Biochemist: A lone histidine sits among hydrophobic side chains on the strands of this site. The target is a polymerase beta nucleotidyltransferase domain-containing protein from Eubacteriales, and the binder is a nanobody.

Target sequence: MEQSIVIKNLANILEQSNISYHFDASTSVFIHGIDFEMDDIDIVFMYSEREKVKEVFKDYKMSLSERVCEIGLEYFFIEVEGQQVHCLFYESSKAINQDEFNKDAEVLLIDGQKMMVQSLEFYLKYSRDKQKLKPRIREYLAQR

Starting nanobody: EVQLVESGGGLVQAGGSLRLSCVASGIDVDNAILAWYRQPPGNERDWVATIFREVIAYADSVKGRFTVSRDNAKNTLYLQMNSLEPEDTATYYCWDYGSKIWGQGTLVTVSS

Backbone model:
């Protein structure tokens, strides 16, 4: 299934389930409307949502959870409608509220679907920009 | 297939510097969760540093002296080691969390 359609379906499920999340990494750039070929769909969740996310997506093919204790990360993959989804949970989010979790995220409305999406400014500041998206992001932001 | 190849080890005097390289294939260093570990002679393998996207963590024993970086064009992970001490003597390994593949290691010997 097309990535944009899978992203919209994911956002619908997450919003209806009242899960704290934001689309992140290059997925955030894709959702803002900058066209490129994206690999995985990346979603960062509040760590407290971990068990709820596993329950909500229990009927999808799901990898085992992996832990990277040194950086306080737990992650797994789910397959949704032919797309690989990378679900990330940082332990540092246990100590913050939803406002702090979302401080660099935006609410977007894409074809009538509400989505929580990491900002382009965050991508400019932190991303390695392998796909050379930053010049396009800067141009996009200059015309906003 | 994931492969990791470390290089840059050698003999160095205390207080000196070395830069280690880990050339990756089968993964992209910008998107992989990668670590440096070290194994001192006769001891267990110890964690040194982990890097994933914008997040970097260091073991307390190396913080301020060692720096991890990446070069996407060469698909290479680096470990810059400064202010080296004899206790830094070890075989240094690159680790990919996703594939669970180790490199073969590169030996660093720090002499007094």
């Amino acid at each position: 299934m097309e990535q944009s359609i899978v992203i919209k379906n994911l956002a619908n499920i997450l919003e209806q389930s009242n899960i704290s999340y934001h689309f992140d990494a290059s997925t955030s750039v894709f959702i803002h409307g900058i066209d490129f070929e994206m690999d995985d769909i990346d979603i960062v969740f509040m760590y407290s949502e971990r068990e709820k996310v596993k329950e909500v997506f229990k009927d999808y093919k799901m990898s085992l959870s992996e832990r990277v204790c040194e950086i306080g990360l737990e992650y797994f993959f789910i397959e949704v409608e032919g797309q690989q989804v990378h679900c990330l949970f940082y332990e540092s989010s246990k100590a913050i509220n939803q406002d702090e979790f979302n401080k660099d995220a935006e609410v977007l409305l894409i074809d009538g679907q509400k989505m929580m999406v990491q900002s382009l400014e965050f991508y400019l500041k932190y991303s390695r920009d392998k796909q050379k998206l930053k010049p396009r992001i800067r141009e996009y932001l200059a015309q906003r | 297939e994931v492969q990791l190849v470390e290089s840059g080890g050698g003999l160095v005097q205390a207080g000196g510097s070395l830069r280690l390289s880990c050339v990756a294939s089968g993964i992209d260093v910008d998107n992989a969760i990668l670590a440096w570990y070290r194994q001192p002679p006769g001891n267990e393998r110890d964690w040194v540093a982990t890097i994933f996207r914008e997040v970097i963590a260091y073991a307390d024993s190396v913080k301020g002296r060692f720096t991890v970086s990446r070069d996407n064009a060469k698909n290479t992970l680096y470990l810059q080691m400064n202010s080296l001490e004899p206790e830094d003597t070890a075989t240094y390994y690159c680790w990919d969390y996703g594939s669970k593949i180790w490199g073969q290691g590169t030996l660093v010997t720090v002499s007094s």

Structural biologist: The structures are computed rather than measured, as is each verdict on whether a mutation strengthens, weakens or preserves binding. Numbering runs sequentially along each chain, without an antibody scheme.

Biochemist: Quick check on p.Asn31Glu, in the nanobody's CDR1: gain, loss or wash?

Structural biologist: A predicted gain, so this becomes the working design. Asn31 has no stable contact, and Glu31 only grazes target Gln131. Elsewhere, binder Arg53 gains packing against target Ala25, while binder Asp28 stops packing against target Lys130. These shifts don't clearly explain the gain.

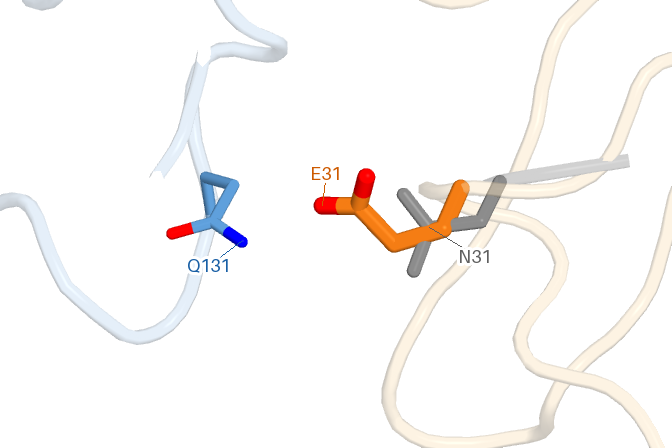
The p.Asn31Glu mutation near target Gln131, with the old side chain gray, the new one orange and target residues blue. Only one of the repeated predictions is pictured each time, with dashes for its possible hydrogen bonds; the text goes by what most predictions agree on, which may be fewer bonds.

Biochemist: Does binding get worse or better with p.Asp30Asn?

Structural biologist: Worse, by prediction. Both side chains lie against target Arg128, but the neutral amide loses aspartate's salt bridge. Binder Asp28 regains its packing with target Lys130, apparently too little to replace the charge pair.

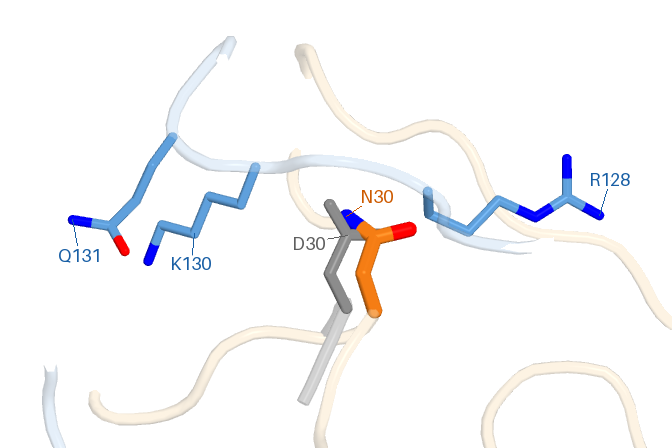
The p.Asp30Asn mutation beside target Arg128, Lys130 and Gln131.

Biochemist: Tag p.Phe52Ile with p.Arg53Gln, both in CDR2: better, worse or tie.

Structural biologist: Far worse, with no reliable binding pose predicted. In the working design, Phe52 nestles against target Ile71, Leu73, Leu88 and Tyr90, and Arg53 forms a salt bridge with target Asp42. Ring and charge disappear together, so this candidate can't separate their effects.

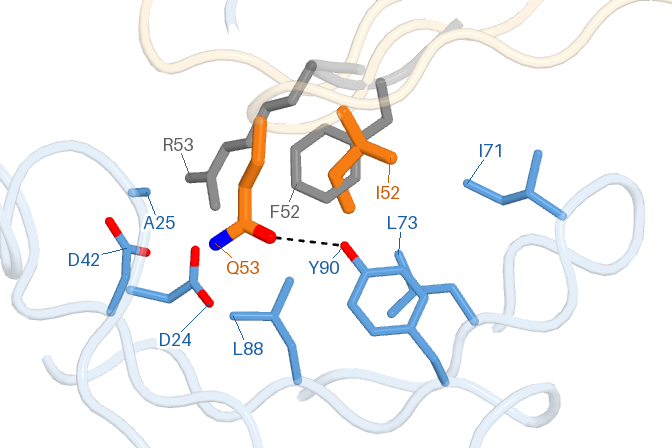
The p.Phe52Ile and p.Arg53Gln mutations among target Asp42, Ile71, Leu73, Leu88 and Tyr90.

Biochemist: Is p.Phe52Val a poorer binder than the working design?

Structural biologist: Yes, it is predicted to be far poorer, and its placement is uncertain. Valine is hydrophobic too, but probably too short to span the patch the ring covers.

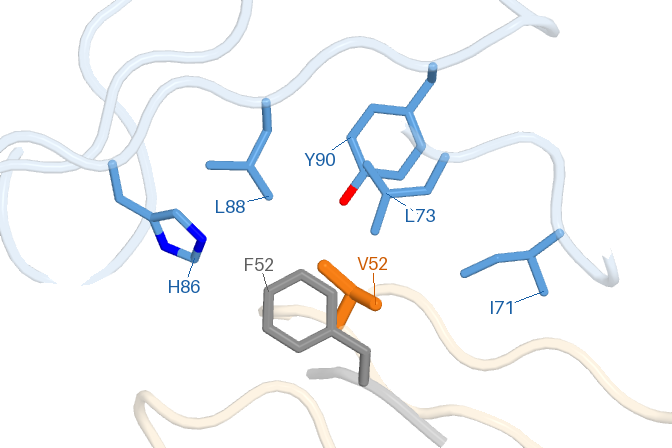
The p.Phe52Val mutation facing target Ile71, Leu73, Leu88 and Tyr90.

Biochemist: And p.Thr50Ser with p.Arg53Met: gain, loss or wash?

Structural biologist: A large computed loss, without a trustworthy pose. Binder Thr50 rests on target Ile71, and serine lacks its methyl group. Methionine cannot pair electrostatically with target Asp42. Either change could be responsible.

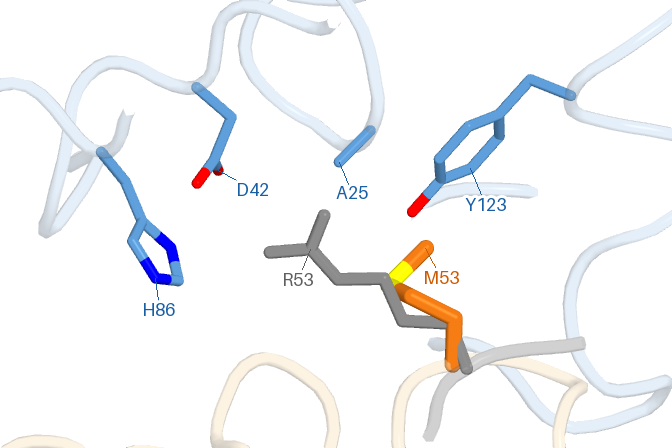
The p.Arg53Met mutation near target Ala25, Asp42, His86 and Tyr123.

Biochemist: In CDR3, does p.Lys100Phe make binding worse or better?

Structural biologist: Much worse, the prediction says. Lys100 forms a salt bridge with target Glu66, whereas phenylalanine finds no lasting partner. Binder Arg53 also slips off target Ala25. An uncharged ring seems a poor match for that acidic spot.

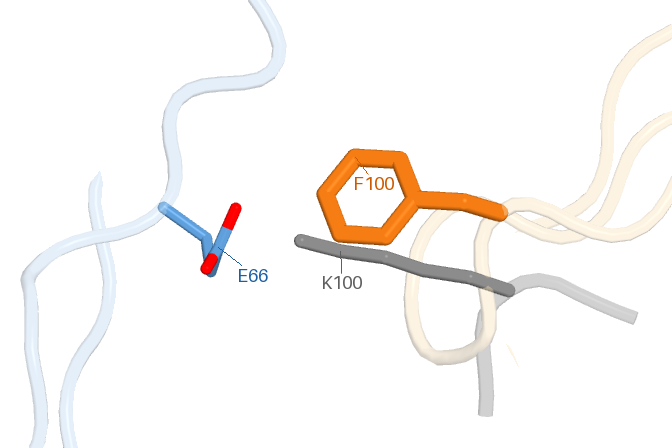
The p.Lys100Phe mutation opposite target Glu66.

Biochemist: Better, worse or tie for p.Phe52Tyr with p.Tyr97Ser?

Structural biologist: Worse, as modelled. Tyr52 keeps target Ile71, Leu73 and Leu88 but loses Tyr90. In CDR3, Tyr97 leans on target Val68 and hydrogen-bonds to target Glu70, while the much shorter serine merely brushes Val68. Both positions lose contacts, so neither takes sole blame.

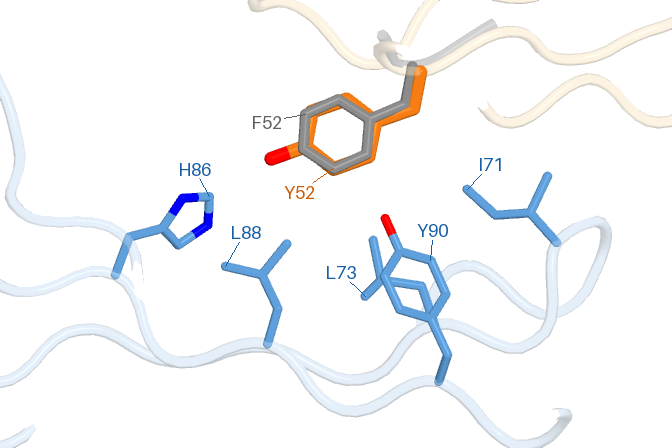
The p.Phe52Tyr mutation against target Ile71, Leu73, Leu88 and Tyr90.

Biochemist: Does p.Glu31His with p.Lys100Tyr give a poorer binder?

Structural biologist: Yes, a far poorer one is expected, and no dependable pose emerges. Glu31 has little contact to lose, while tyrosine removes the charge facing target Glu66. That fits the earlier loss at position 100, though histidine may contribute.

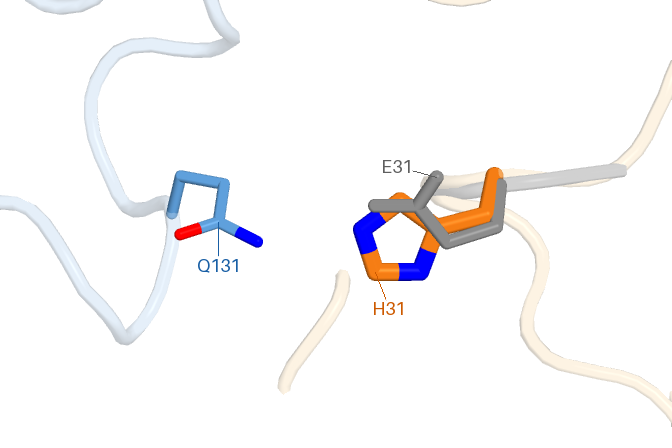
The p.Glu31His mutation near target Gln131, with the candidate laid onto the earlier design's pose.

Biochemist: Quick check on p.Ala57Phe: gain, loss or wash?

Structural biologist: A large predicted loss, leaving the binding arrangement unclear. Ala57, in CDR2, sits just within reach of target Glu70 and Ile71. There may be room there for a methyl group but not a ring.

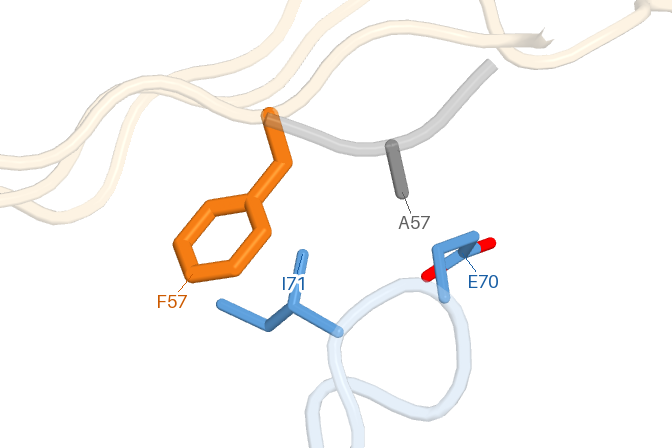
The p.Ala57Phe mutation beside target Glu70 and Ile71.

Biochemist: Is binding worse or better with p.Arg53Met alone?

Structural biologist: Much worse, by computation. Methionine keeps the packing against target Ala25 but loses the salt bridge to target Asp42. This suggests that a long side chain isn't enough, and that arginine's charged tip is what counts.

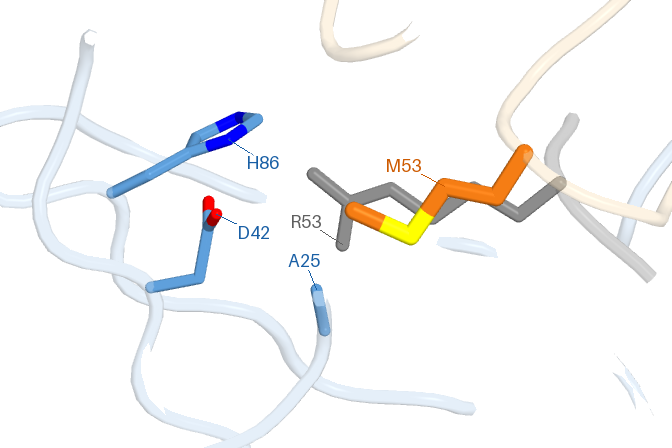
The p.Arg53Met mutation with target Ala25, Asp42 and His86.

Biochemist: Tag p.Gly98Phe: better, worse or tie.

Structural biologist: Better in the prediction, and it joins Glu31 in the working design. This CDR3 glycine hardly reaches target Tyr75, but phenylalanine settles against target Tyr75, Phe77 and His86, probably covering unused aromatic surface. Binder Trp47 and Thr50 also gain hydrogen bonds to target Glu70, and binder Asp28 packs against target Lys130 again, although binder Arg53 leaves target Ala25.

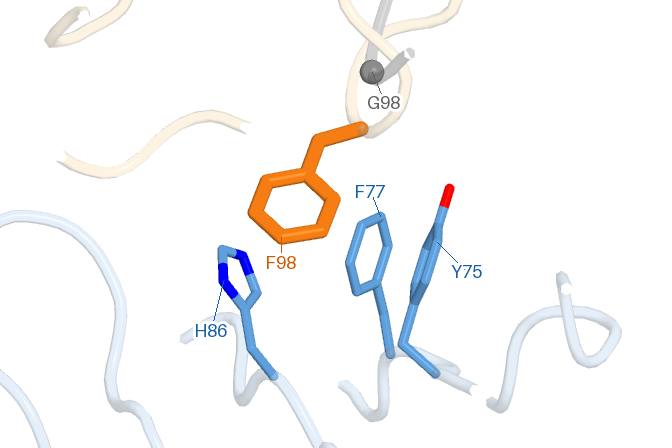
The p.Gly98Phe mutation facing target Tyr75, Phe77 and His86.

Biochemist: Is p.Ile33Thr poorer than that working design?

Structural biologist: Yes, predicted binding falls sharply, with no convincing pose. Ile33, in CDR1, lies against target Val68 and Tyr75. Threonine is smaller and brings a hydroxyl, which likely suits that nonpolar surface badly.

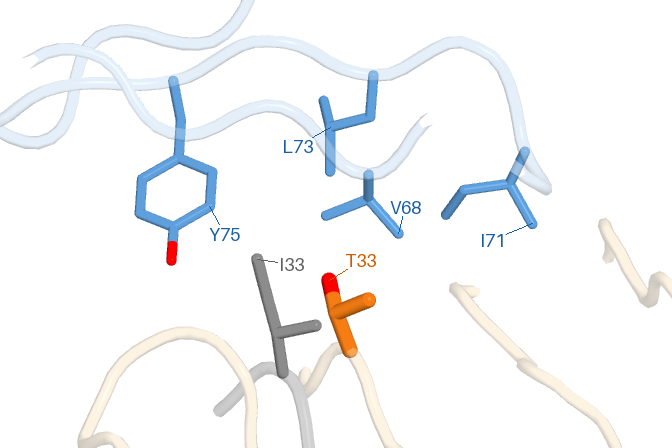
The p.Ile33Thr mutation among target Val68, Ile71, Leu73 and Tyr75.

Biochemist: Gain, loss or wash for p.Tyr97Lys with p.Phe98Thr?

Structural biologist: A large modelled loss. Lys97 keeps target Val68 but gives up hydrogen bonds to target Glu70 and Tyr75. It pairs with target Glu66 while binder Lys100 loses that same partner, so one salt bridge merely replaces another. Thr98 skims Tyr75 and misses the rest of the aromatic patch. Binder Val55 picks up target Tyr90, evidently not enough to offset the combined losses.

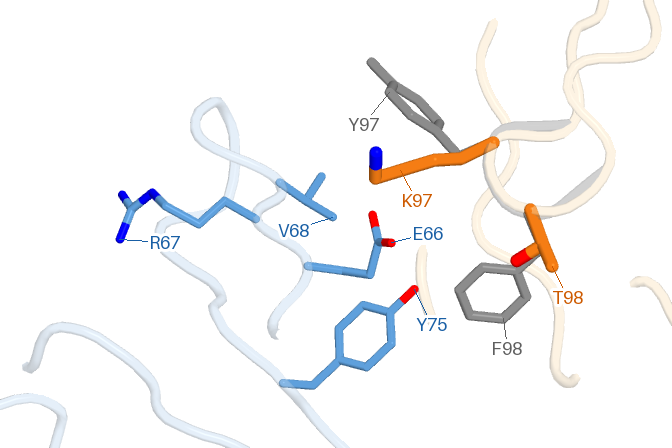
The p.Tyr97Lys and p.Phe98Thr mutations near target Glu66, Val68 and Tyr75, with the old binder laid onto the new pose.

Biochemist: Does binding get worse or better with p.Glu31Asp?

Structural biologist: It is expected to get worse. In the working design, Glu31 now touches target Lys130 and sits near the like-charged target Asp42. The shorter Asp31 adds a salt bridge to Lys130 but lies near target Asp39. Each has an acidic neighbour, and the contacts don't explain the decline.

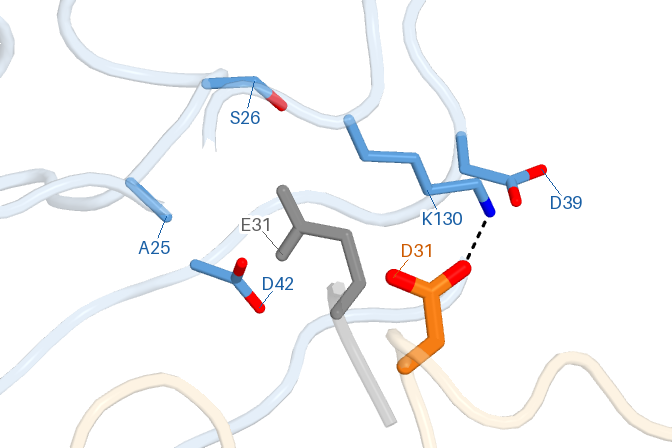
The p.Glu31Asp mutation near target Asp39, Asp42 and Lys130.

Biochemist: How would you tag p.Phe98His: better, worse or tie?

Structural biologist: Worse, as computed. Histidine hydrogen-bonds to target Tyr75 but loses phenylalanine's broad packing. Binder Trp47 and Thr50 lose their hydrogen bonds to target Glu70, and Thr50 its packing there too. A smaller, polar ring seems an inadequate substitute.

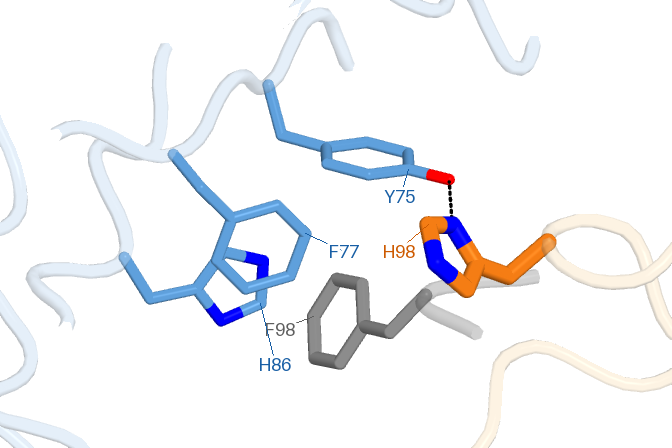
The p.Phe98His mutation beside target Tyr75, Phe77 and His86.

Biochemist: Is the candidate with p.Glu54Asp and p.Val55Leu a poorer binder?

Structural biologist: No, it is a better predicted binder, and both CDR2 mutations enter the working design. Glu54 rests against target Tyr126, whereas Asp54 has no persistent contact. Val55 touches target Ile71, and the longer leucine reaches target Tyr90 as well. That extra packing is a plausible cause, but neither mutation appears alone.

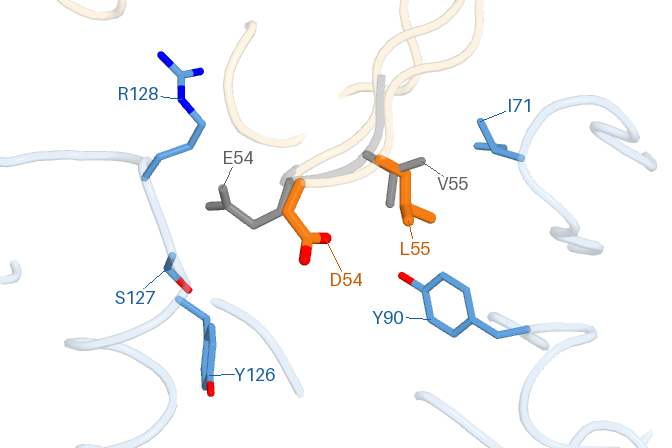
The p.Glu54Asp and p.Val55Leu mutations with target Ile71, Tyr90 and Tyr126.

Biochemist: Quick check on p.Arg53Val with p.Phe98Arg: gain, loss or wash?

Structural biologist: A large predicted loss. Arg53 by now forms salt bridges with target Asp24 and Asp42 and a hydrogen bond with target Tyr90. Valine loses all of these and just grazes target Arg128. Arg98 pairs with target Asp40 and keeps target Phe77, but loses Tyr75 and His86. Binder Glu31 also trades target Asp42 for Asp39 as its acidic neighbour. The new salt bridge apparently can't repay what the two positions surrender.

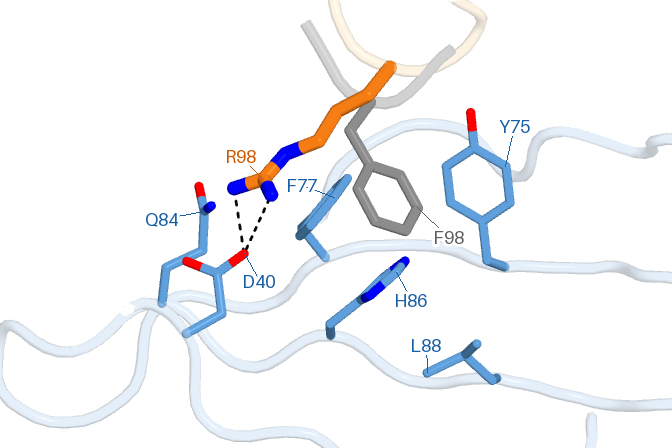
The p.Phe98Arg mutation among target Asp40, Tyr75, Phe77 and His86.

Biochemist: Worse or better with p.Phe52Ile alone?

Structural biologist: Far worse by prediction, with no settled pose. As with valine, a branched aliphatic side chain seems unable to replace the flat ring against target Ile71, Leu73, Leu88 and Tyr90.

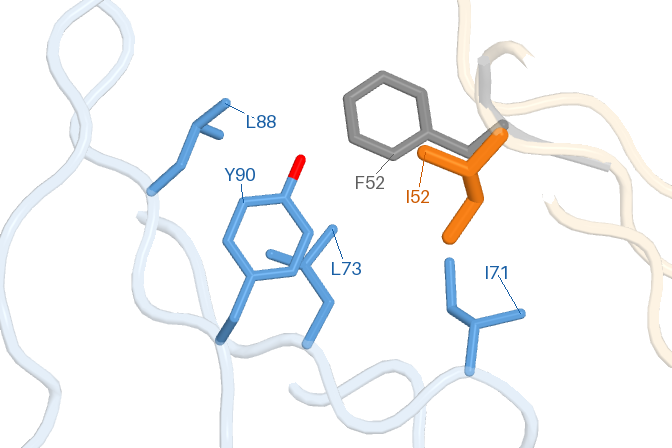
The p.Phe52Ile mutation near target Ile71, Leu73, Leu88 and Tyr90, with the candidate laid onto the earlier design's pose.

Biochemist: Which design comes out best overall?

Structural biologist: The one carrying p.Asn31Glu, p.Glu54Asp, p.Val55Leu and p.Gly98Phe. It is predicted to bind far better than the start, and its interface is modelled with confidence.

Its sequence: EVQLVESGGGLVQAGGSLRLSCVASGIDVDEAILAWYRQPPGNERDWVATIFRDLIAYADSVKGRFTVSRDNAKNTLYLQMNSLEPEDTATYYCWDYFSKIWGQGTLVTVSS

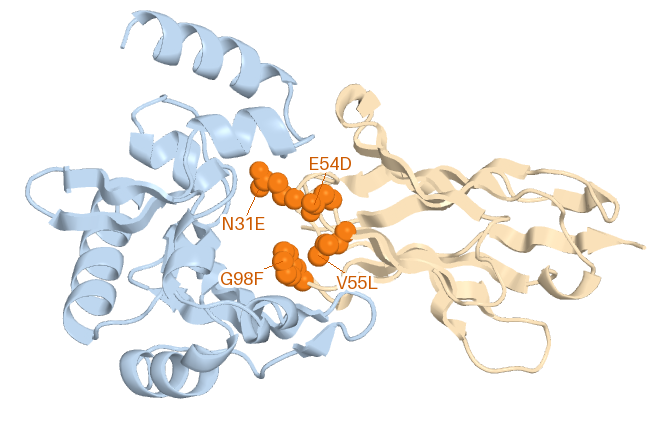
The whole final complex, with the target pale blue, the binder pale orange and side chains that differ from the start as orange spheres.

Biochemist: So what does this target want from a binder?

Structural biologist: The predictions favor a hydrophobic centre with matched charges around it. On the nanobody, that means phenylalanine at 52 for target Ile71, Leu73, Leu88 and Tyr90, and another at 98 for target Tyr75, Phe77 and His86, supported by nonpolar Ile33. Binder Leu55 and Tyr97 extend the packing, though their evidence comes only from paired mutations. Binder Trp47, Thr50 and Tyr97 supply hydrogen bonds to target Glu70.

For charge, they favor binder Arg53 facing target Asp24 and Asp42, binder Lys100 facing target Glu66, and binder Asp30 facing target Arg128. Glutamate is preferred at 31, for unclear reasons. They disfavor neutralizing those salt bridges, replacing either phenylalanine with something smaller or more polar, putting threonine at 33, or adding a bulky ring at 57.